The binder covers a mostly helical patch on the regulatory protein RecX from Halanaerobiaceae, where aromatic and leucine side chains lie within a rim of charged residues. The binder itself is a 64-residue minibinder that presents two helices to this surface. Every structure and binding outcome described here is predicted by computer, and none has been measured.

Target sequence: MKKRLLPVRKNLDDCLQSAKDDAFNLLSYRERSENELKKRLLRKGHKRAIINQVIARLKDLDYLNDKRFAEMWIRDRIANKPRGRYYLKKELKNKGVKPAVIASVLNKLLTDGNEKEMAEKLANKWIKSHSIDKYHEAEYFLRLKRYLRNKGFSFDLVNIVVSKIEENQ

Starting binder: DEREKELEERARDFFEFFAAAFARFIKESKSGDPKGAKNAFNYFILNFRRFVRALREYLRSRRQ

The predicted pose of the binder on its target:
């Protein structure tokens, strides 16, 4: 919501409650990182000092937890939107999650096996939507490798996945 | 006392969050998205449990 014109704000308790109400509404949809919630409350027009107090309260109540947020994010990506570890790391960094937390959660939830499965799933989906031209077969598989690299998979994993697909042609 | 009042405030905050989660679930249940409704229901149940725990802690503090 854009900042709207309002009369002079009420006492401190009213400002805190207004920011808490907005935070509870945002958190009712899903887990959020501390940084994301702070940005959303700033955009709604709350003062930084009020936001900091609300954030501290929500952390105390365990309604904000960046590790829990990162776990939810990665589980959702594994289930619904396959991405490689480099893409996932970038997304969580952009959400303000600290590097140590990102590494811990990725190591816990993203195995080499399930990352390979995600790459294979995306590759097969891409192949079903892209016709192979037998006169440009090398270019076709280079495009597939680029696609998978853009989804955040390592060079080594992409080469393994695509080479297996080429062999089965 | 100060601890009893803090525990009451915590229970009130958990209730408000539970109420927001419930309102979201009702909205999702009407949307025709079964996955969204299931996710919202699970989140609502989680927050109900948090509220009940906070309420029990507050009530225990009053017996002291």
């Amino acid at each position: 919501m854009k900042k709207r014109l309002l009369p002079v704000r009420k006492n401190l308790d009213d400002c805190l409650q207004s920011a808490k109400d907005d935070a509870f509404n945002l958190l009712s949809y899903r887990e959020r990182s501390e940084n994301e919630l702070k940005k959303r409350l700033l955009r709604k027009g709350h003062k930084r000092a009020i936001i900091n107090q609300v954030i501290a309260r929500l952390k105390d109540l365990d309604y904000l937890n960046d590790k829990r947020f990162a776990e939810m994010w990665i589980r959702d990506r594994i289930a619904n939107k396959p991405r490689g570890r480099y893409y996932l790391k970038k997304e969580l960094k952009n959400k303000g999650v600290k590097p140590a937390v990102i590494a811990s959660v990725l190591n816990k939830l993203l195995t080499d096996g399930n990352e390979k499965e995600m790459a294979e799933k995306l590759a097969n989906k891409w192949i079903k939507s892209h016709s192979i031209d037998k006169y440009h077969e090398a270019e076709y598989f280079l495009r597939l490798k680029r696609y998978l690299r853009n989804k955040g998979f390592s060079f080594d994993l992409v080469n393994i996945v695509v080479s297996k697909i080429e062999e089965n042609q | 006392d100060e601890r009893e009042k803090e525990l009451e405030e915590r229970a009130r905050d958990f209730f408000e969050f539970f109420a927001a989660a419930f309102a979201r679930f009702i909205k999702e249940s009407k949307s025709g998205d079964p996955k969204g409704a299931k996710n919202a229901f699970n989140y609502f149940i989680l927050n109900f449990r948090r509220f009940v725990r906070a309420l029990r802690e507050y009530l225990r503090s009053r017996r002291q």

At the start, the binder's first helix lays F14 and F17 against a patch formed by target F24, L27, L61 and Y63, while binder E6, R10 and D13 form salt bridges along the rim. From the second helix, Y43 reaches target L27 and S28, and R50 reaches target D62 and Y63. Each candidate carries one or more swaps in the binder and is compared with the incumbent, the best design so far, from which it is made.

Taken together, E9->R, F17->L and R24->K appear to disfavor predicted binding strongly. In the incumbent, F17 rests on target F24, L27 and Y63, R24 lies against target S28 and Y29, and E9 grazes target R57. The candidate cannot be placed reliably, and no single swap can be blamed.

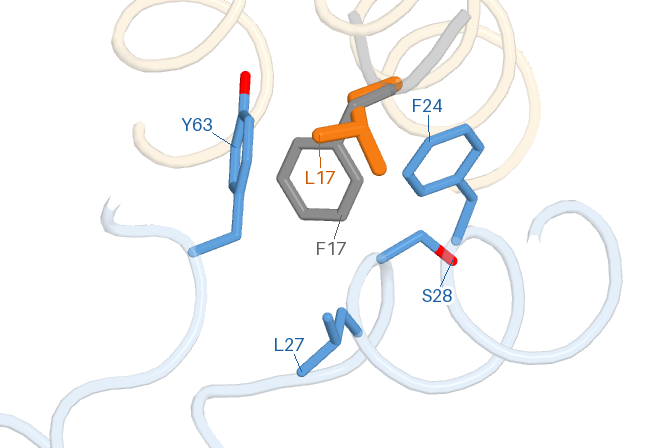
F17->L, overlaid on the earlier pose near target F24, L27, S28 and Y63, with the old side chain gray, the new one orange and target residues blue. Throughout, dashed lines are the polar contacts of just the one model drawn; the text follows the consensus of the predictions, so the two can differ.

In terms of predicted binding, R24->L is a step backward from the incumbent. Leucine's placement is uncertain, but this lone swap suggests that a shorter, nonpolar side chain suits target S28 and Y29 less well than arginine, with its long stem and polar tip.

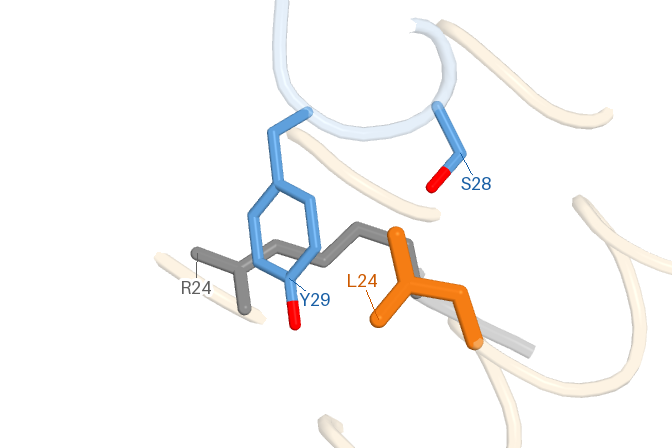
R24->L beside target S28 and Y29.

Following D13->Y and R50->I, the complex shows greatly impaired predicted binding and has no dependable pose. Tyrosine lacks the charge that pairs D13 with target K20 and R57, and isoleucine's side chain cannot reproduce R50's hydrogen bond to the backbone of target D62. Either loss could matter.

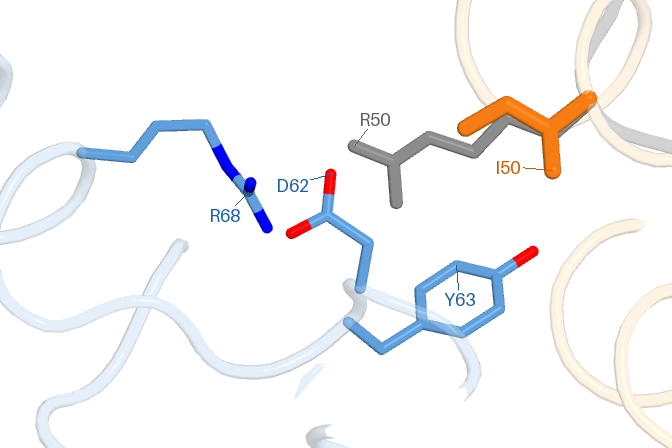
R50->I, overlaid on the earlier pose near target D62, Y63 and R68.

Relative to the incumbent, F14->H makes the modelled interaction stronger. Histidine keeps the ring packing against target L61 and Y63 and adds a hydrogen bond to that tyrosine, which probably explains the gain. This candidate becomes the incumbent.

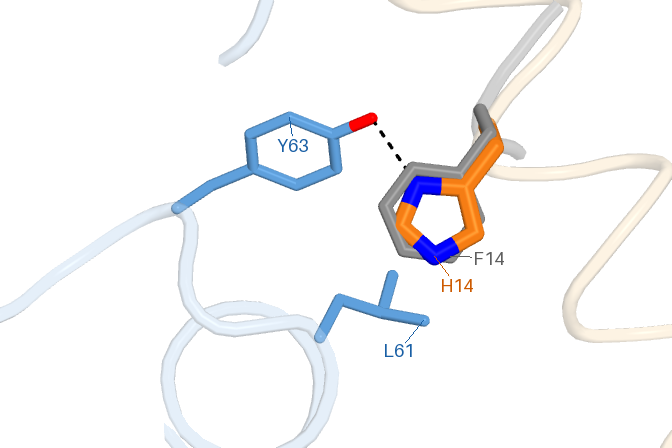
F14->H beside target L61 and Y63.

As a group, E9->D, A21->K and K27->E appear binding-neutral in the prediction and are not kept. The new K21 packs against target S28 and hydrogen-bonds to the backbone of target L27, but binder Y43 loses those same contacts, suggesting an even trade. Binder positions 9 and 27 contribute little contact before or after.

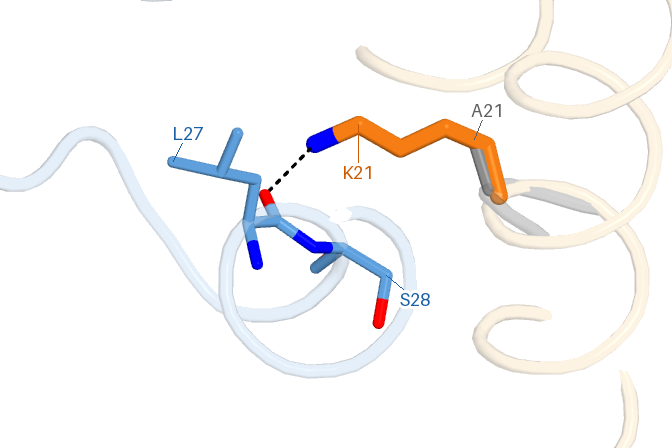
A21->K beside target L27 and S28.

For predicted binding, F17->Y with K27->E is a large step backward. The ring at binder position 17 keeps target F24 and Y63 but exchanges target L27 for L58. Since K27->E also occurs in the preceding neutral candidate, suspicion falls on tyrosine's hydroxyl, which may be costly to bury among nonpolar groups.

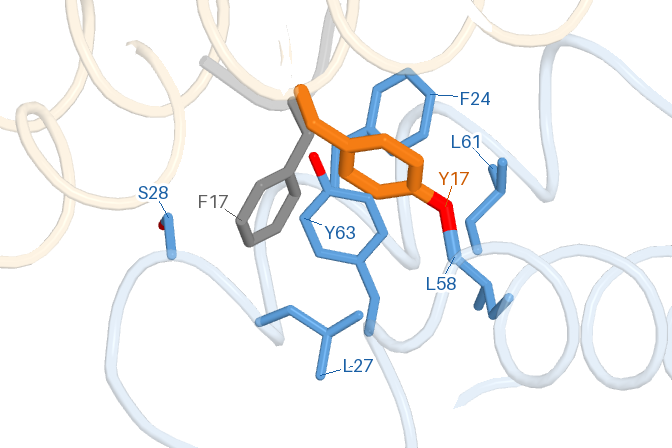
F17->Y among target F24, L27, S28, L58, L61 and Y63.

After R10->K, E16->T and N47->V, the complex shows impaired computed binding. Valine gains packing against target Y63, but K10 lacks arginine's salt bridge to target D60, and T16 lacks glutamate's hydrogen bond to target Q17. Binder E6 also loses its bridge to target R57. The polar losses seem to outweigh the added packing.

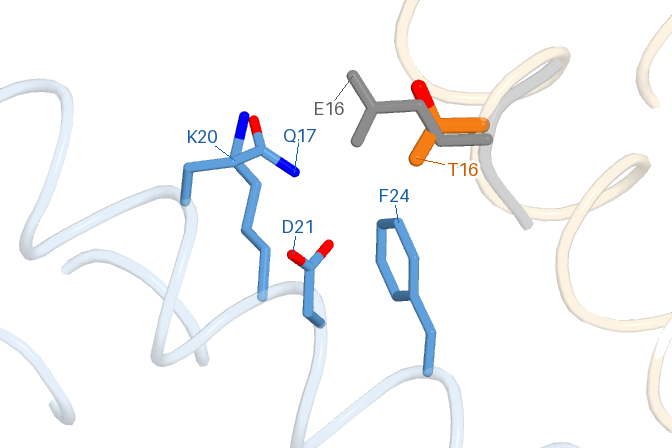
E16->T near target Q17, K20, D21 and F24.

Compared with the incumbent, E6->D, R24->F and Y43->H make the predicted interaction weaker. D6 still pairs with target R57, and both new rings retain packing. However, the hydrogen bonds from binder positions 24 and 43 to the backbone of target S28 and L27 disappear, a plausible source of the decline.

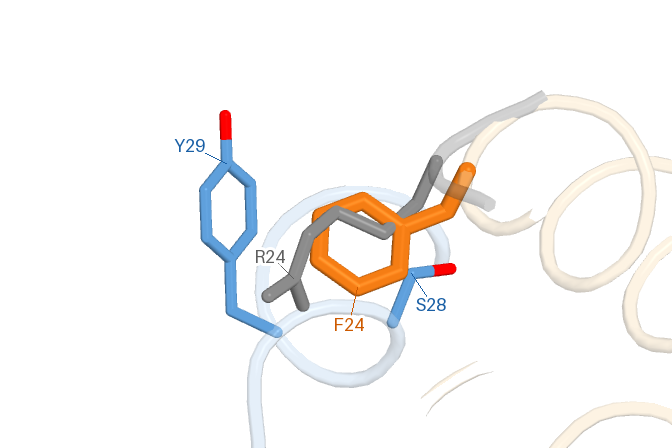
R24->F beside target S28 and Y29.

Taken together, D13->M, Y43->R and R49->D appear neutral for predicted binding, so the incumbent stays. Methionine gives up the salt bridges to target K20 and R57 for broader packing that includes target F24. R43 keeps the hydrogen bond to the target backbone and pairs with target E31, while binder position 49 makes no lasting contact. Gains and losses may cancel.

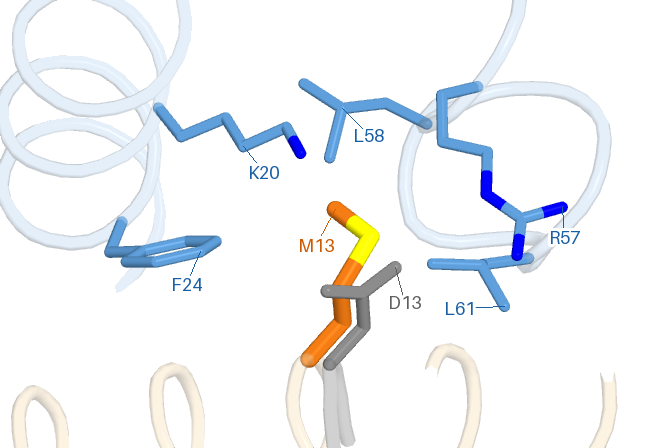
D13->M among target K20, F24, R57, L58 and L61.

In terms of modelled binding, N47->E with R50->M falls far behind the incumbent. No reliable pose emerges. N47 only brushes target Y63, whereas R50 packs against it and bonds to the backbone of target D62. Losing that arginine may be costly, as may adding an acid near the target's aspartate.

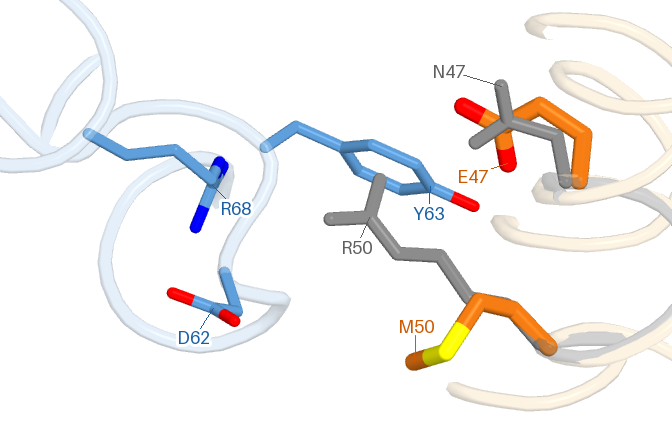
R50->M and N47->E, overlaid on the earlier pose near target D62, Y63 and R68.

Following E9->D, D13->M and N47->A, the complex shows improved predicted binding, and all three swaps are carried forward. M13 again spreads over target K20, F24, R57 and L61, but now D9 supplies a salt bridge to target R57, perhaps replacing the one D13 made. A47 lets go of target Y63, and binder Y43 shifts its hydrogen bond from the backbone of target L27 to that of E31. The first two swaps each occur in an earlier neutral candidate, so the benefit may depend on their pairing or on the alanine.

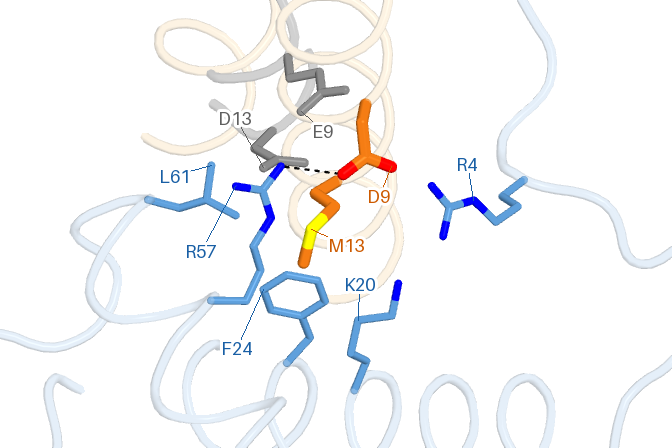
D13->M and E9->D near target R4, K20, F24, R57 and L61.

Relative to this new incumbent, E16->K, F17->L and R50->Q make the predicted interaction much weaker. They alter a hydrogen-bond partner of target Q17, the ring lying on target F24 and Y63, and the link to target D62 all at once. Without a trustworthy pose, what replaces those contacts is unknown.

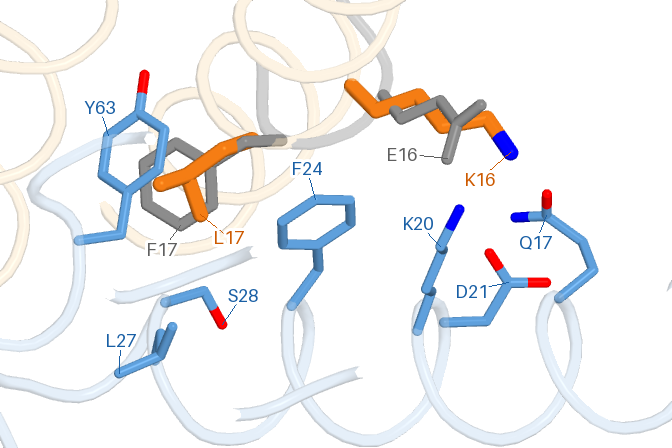
F17->L and E16->K near target Q17, K20, D21, F24, L27, S28 and Y63.

As a set, E6->G, D9->I and Y43->W appear to disfavor computed binding sharply. Both acids lose their salt bridges to target R57, and glycine may also loosen the first helix. Tryptophan packs against target E31 and Y63 without tyrosine's hydrogen bond to the target backbone. New contacts elsewhere, including a bridge from binder R50 to target D62, evidently do not compensate.

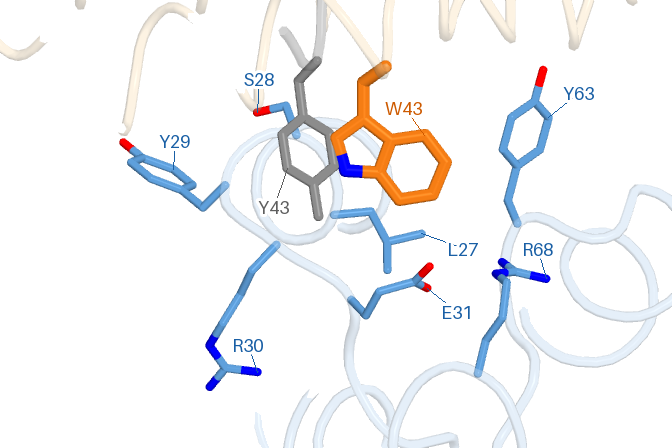
Y43->W near target L27, S28, Y29, R30, E31, Y63 and R68.

In predicted binding, the combination of E6->D, E8->F and R50->N is a step backward. D6 retains the bridge to target R57, and binder position 8 stays off the interface. The shorter N50 loses arginine's hold on target D62 and Y63, a likely cause, although binder R12 also comes close to the like-charged target K20.

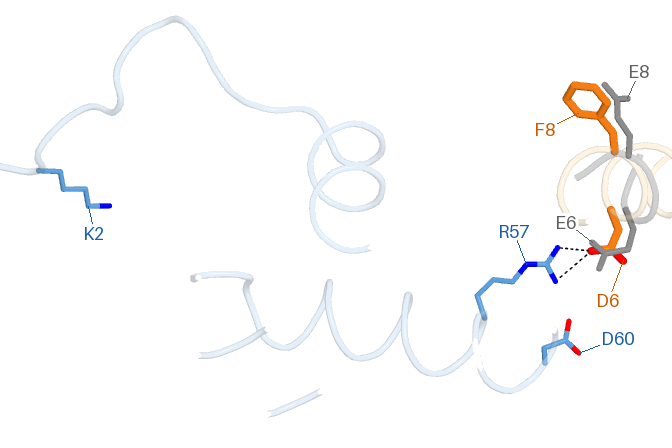
E6->D and E8->F with target K2, R57 and D60.

With A21->F and Y43->R, the complex shows improved modelled binding, and the candidate becomes the incumbent. Where alanine scarcely reaches target S28, phenylalanine covers target L27, S28 and Y63. R43 bonds to the backbone of target L27 and forms a salt bridge with target E31, while binder R24 gains hydrogen bonds to target S28 and Y29. Fuller packing and charge pairing may both help, but neither swap is tested alone.

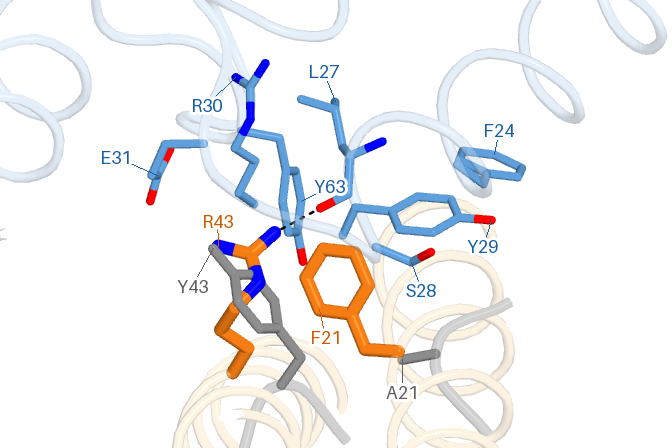
Y43->R and A21->F near target F24, L27, S28, Y29, R30, E31 and Y63.

Against that incumbent, E6->D, M13->F and E16->M make the expected interaction weaker. D6 keeps its salt bridge, F13 adds contacts with target R57 and L58, and M16 removes a like charge near target D21. Yet binder A20, F21 and R24 each lose a contact, hinting that local gains disturb the fit farther along the helix.

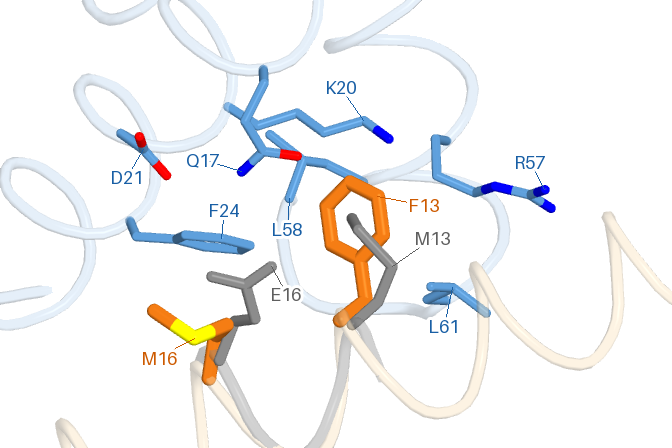
M13->F and E16->M near target Q17, K20, D21, F24, R57, L58 and L61.

Taken together, F17->A, P34->L and K35->E appear binding-neutral in the model and are not retained. A17 still meets target F24 and Y63 but loses L27 and L58. E35 drops the hydrogen bond to target N80, and binder position 34 remains out of contact. Such tolerance is surprising after the earlier candidates that replace F17; perhaps binder F21 now covers enough of the same patch.

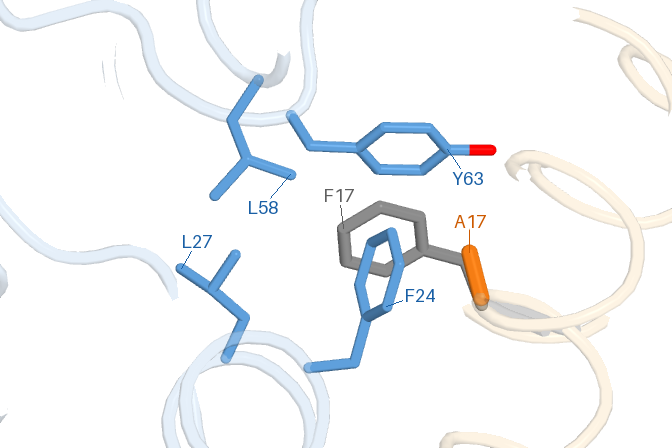
F17->A among target F24, L27, L58 and Y63.

Relative to the incumbent, M13->F alone makes the predicted interaction weaker. The ring adds target R57, L58 and Y63 to methionine's contacts, but binder F21 loses its packing against that tyrosine. A rigid ring here may compete with other binder side chains where flexible methionine accommodates them.

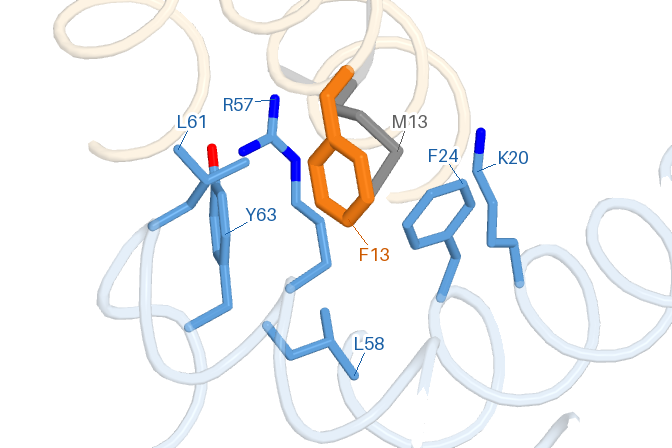
M13->F among target K20, F24, R57, L58, L61 and Y63.

The best design overall carries E9->D, D13->M, F14->H, A21->F, Y43->R and N47->A. It is predicted to bind far better than the starting design, and its interface is modelled with confidence.

Final binder: DEREKELEDRARMHFEFFAAFFARFIKESKSGDPKGAKNAFNRFILAFRRFVRALREYLRSRRQ

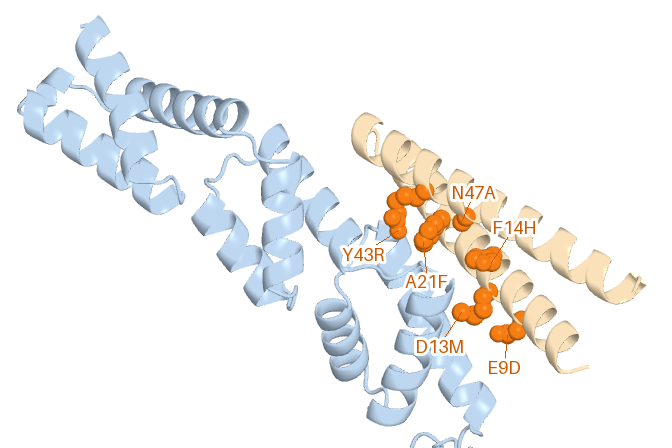
The whole final complex, with the target pale blue, the binder pale orange and the side chains that differ from the start as orange spheres.

The predictions favor a binder whose first helix covers target F24, L27, L61 and Y63 with a flexible methionine at position 13, a hydrogen-bonding histidine at 14 and phenylalanines at 17 and 21. Single swaps support histidine and methionine over phenylalanine at their positions. The evidence at 17 and 21 comes from combinations, and the ring at 17 may be dispensable once F21 is present.

Around this core, the predictions favor acids at binder positions 6 and 9 facing target R57, and arginines at 10 for target D60, at 24 for target S28 and Y29, at 43 for target E31, and at 50 for target D62 and Y63. Of these, only position 24 is tested alone. They argue against a bulky ring at binder position 13, tyrosine at 17 and nonpolar residues at 24. Every candidate that replaces binder E6, E16 or R50 also loses predicted binding, always alongside other swaps, so the cautious choice is to keep those residues.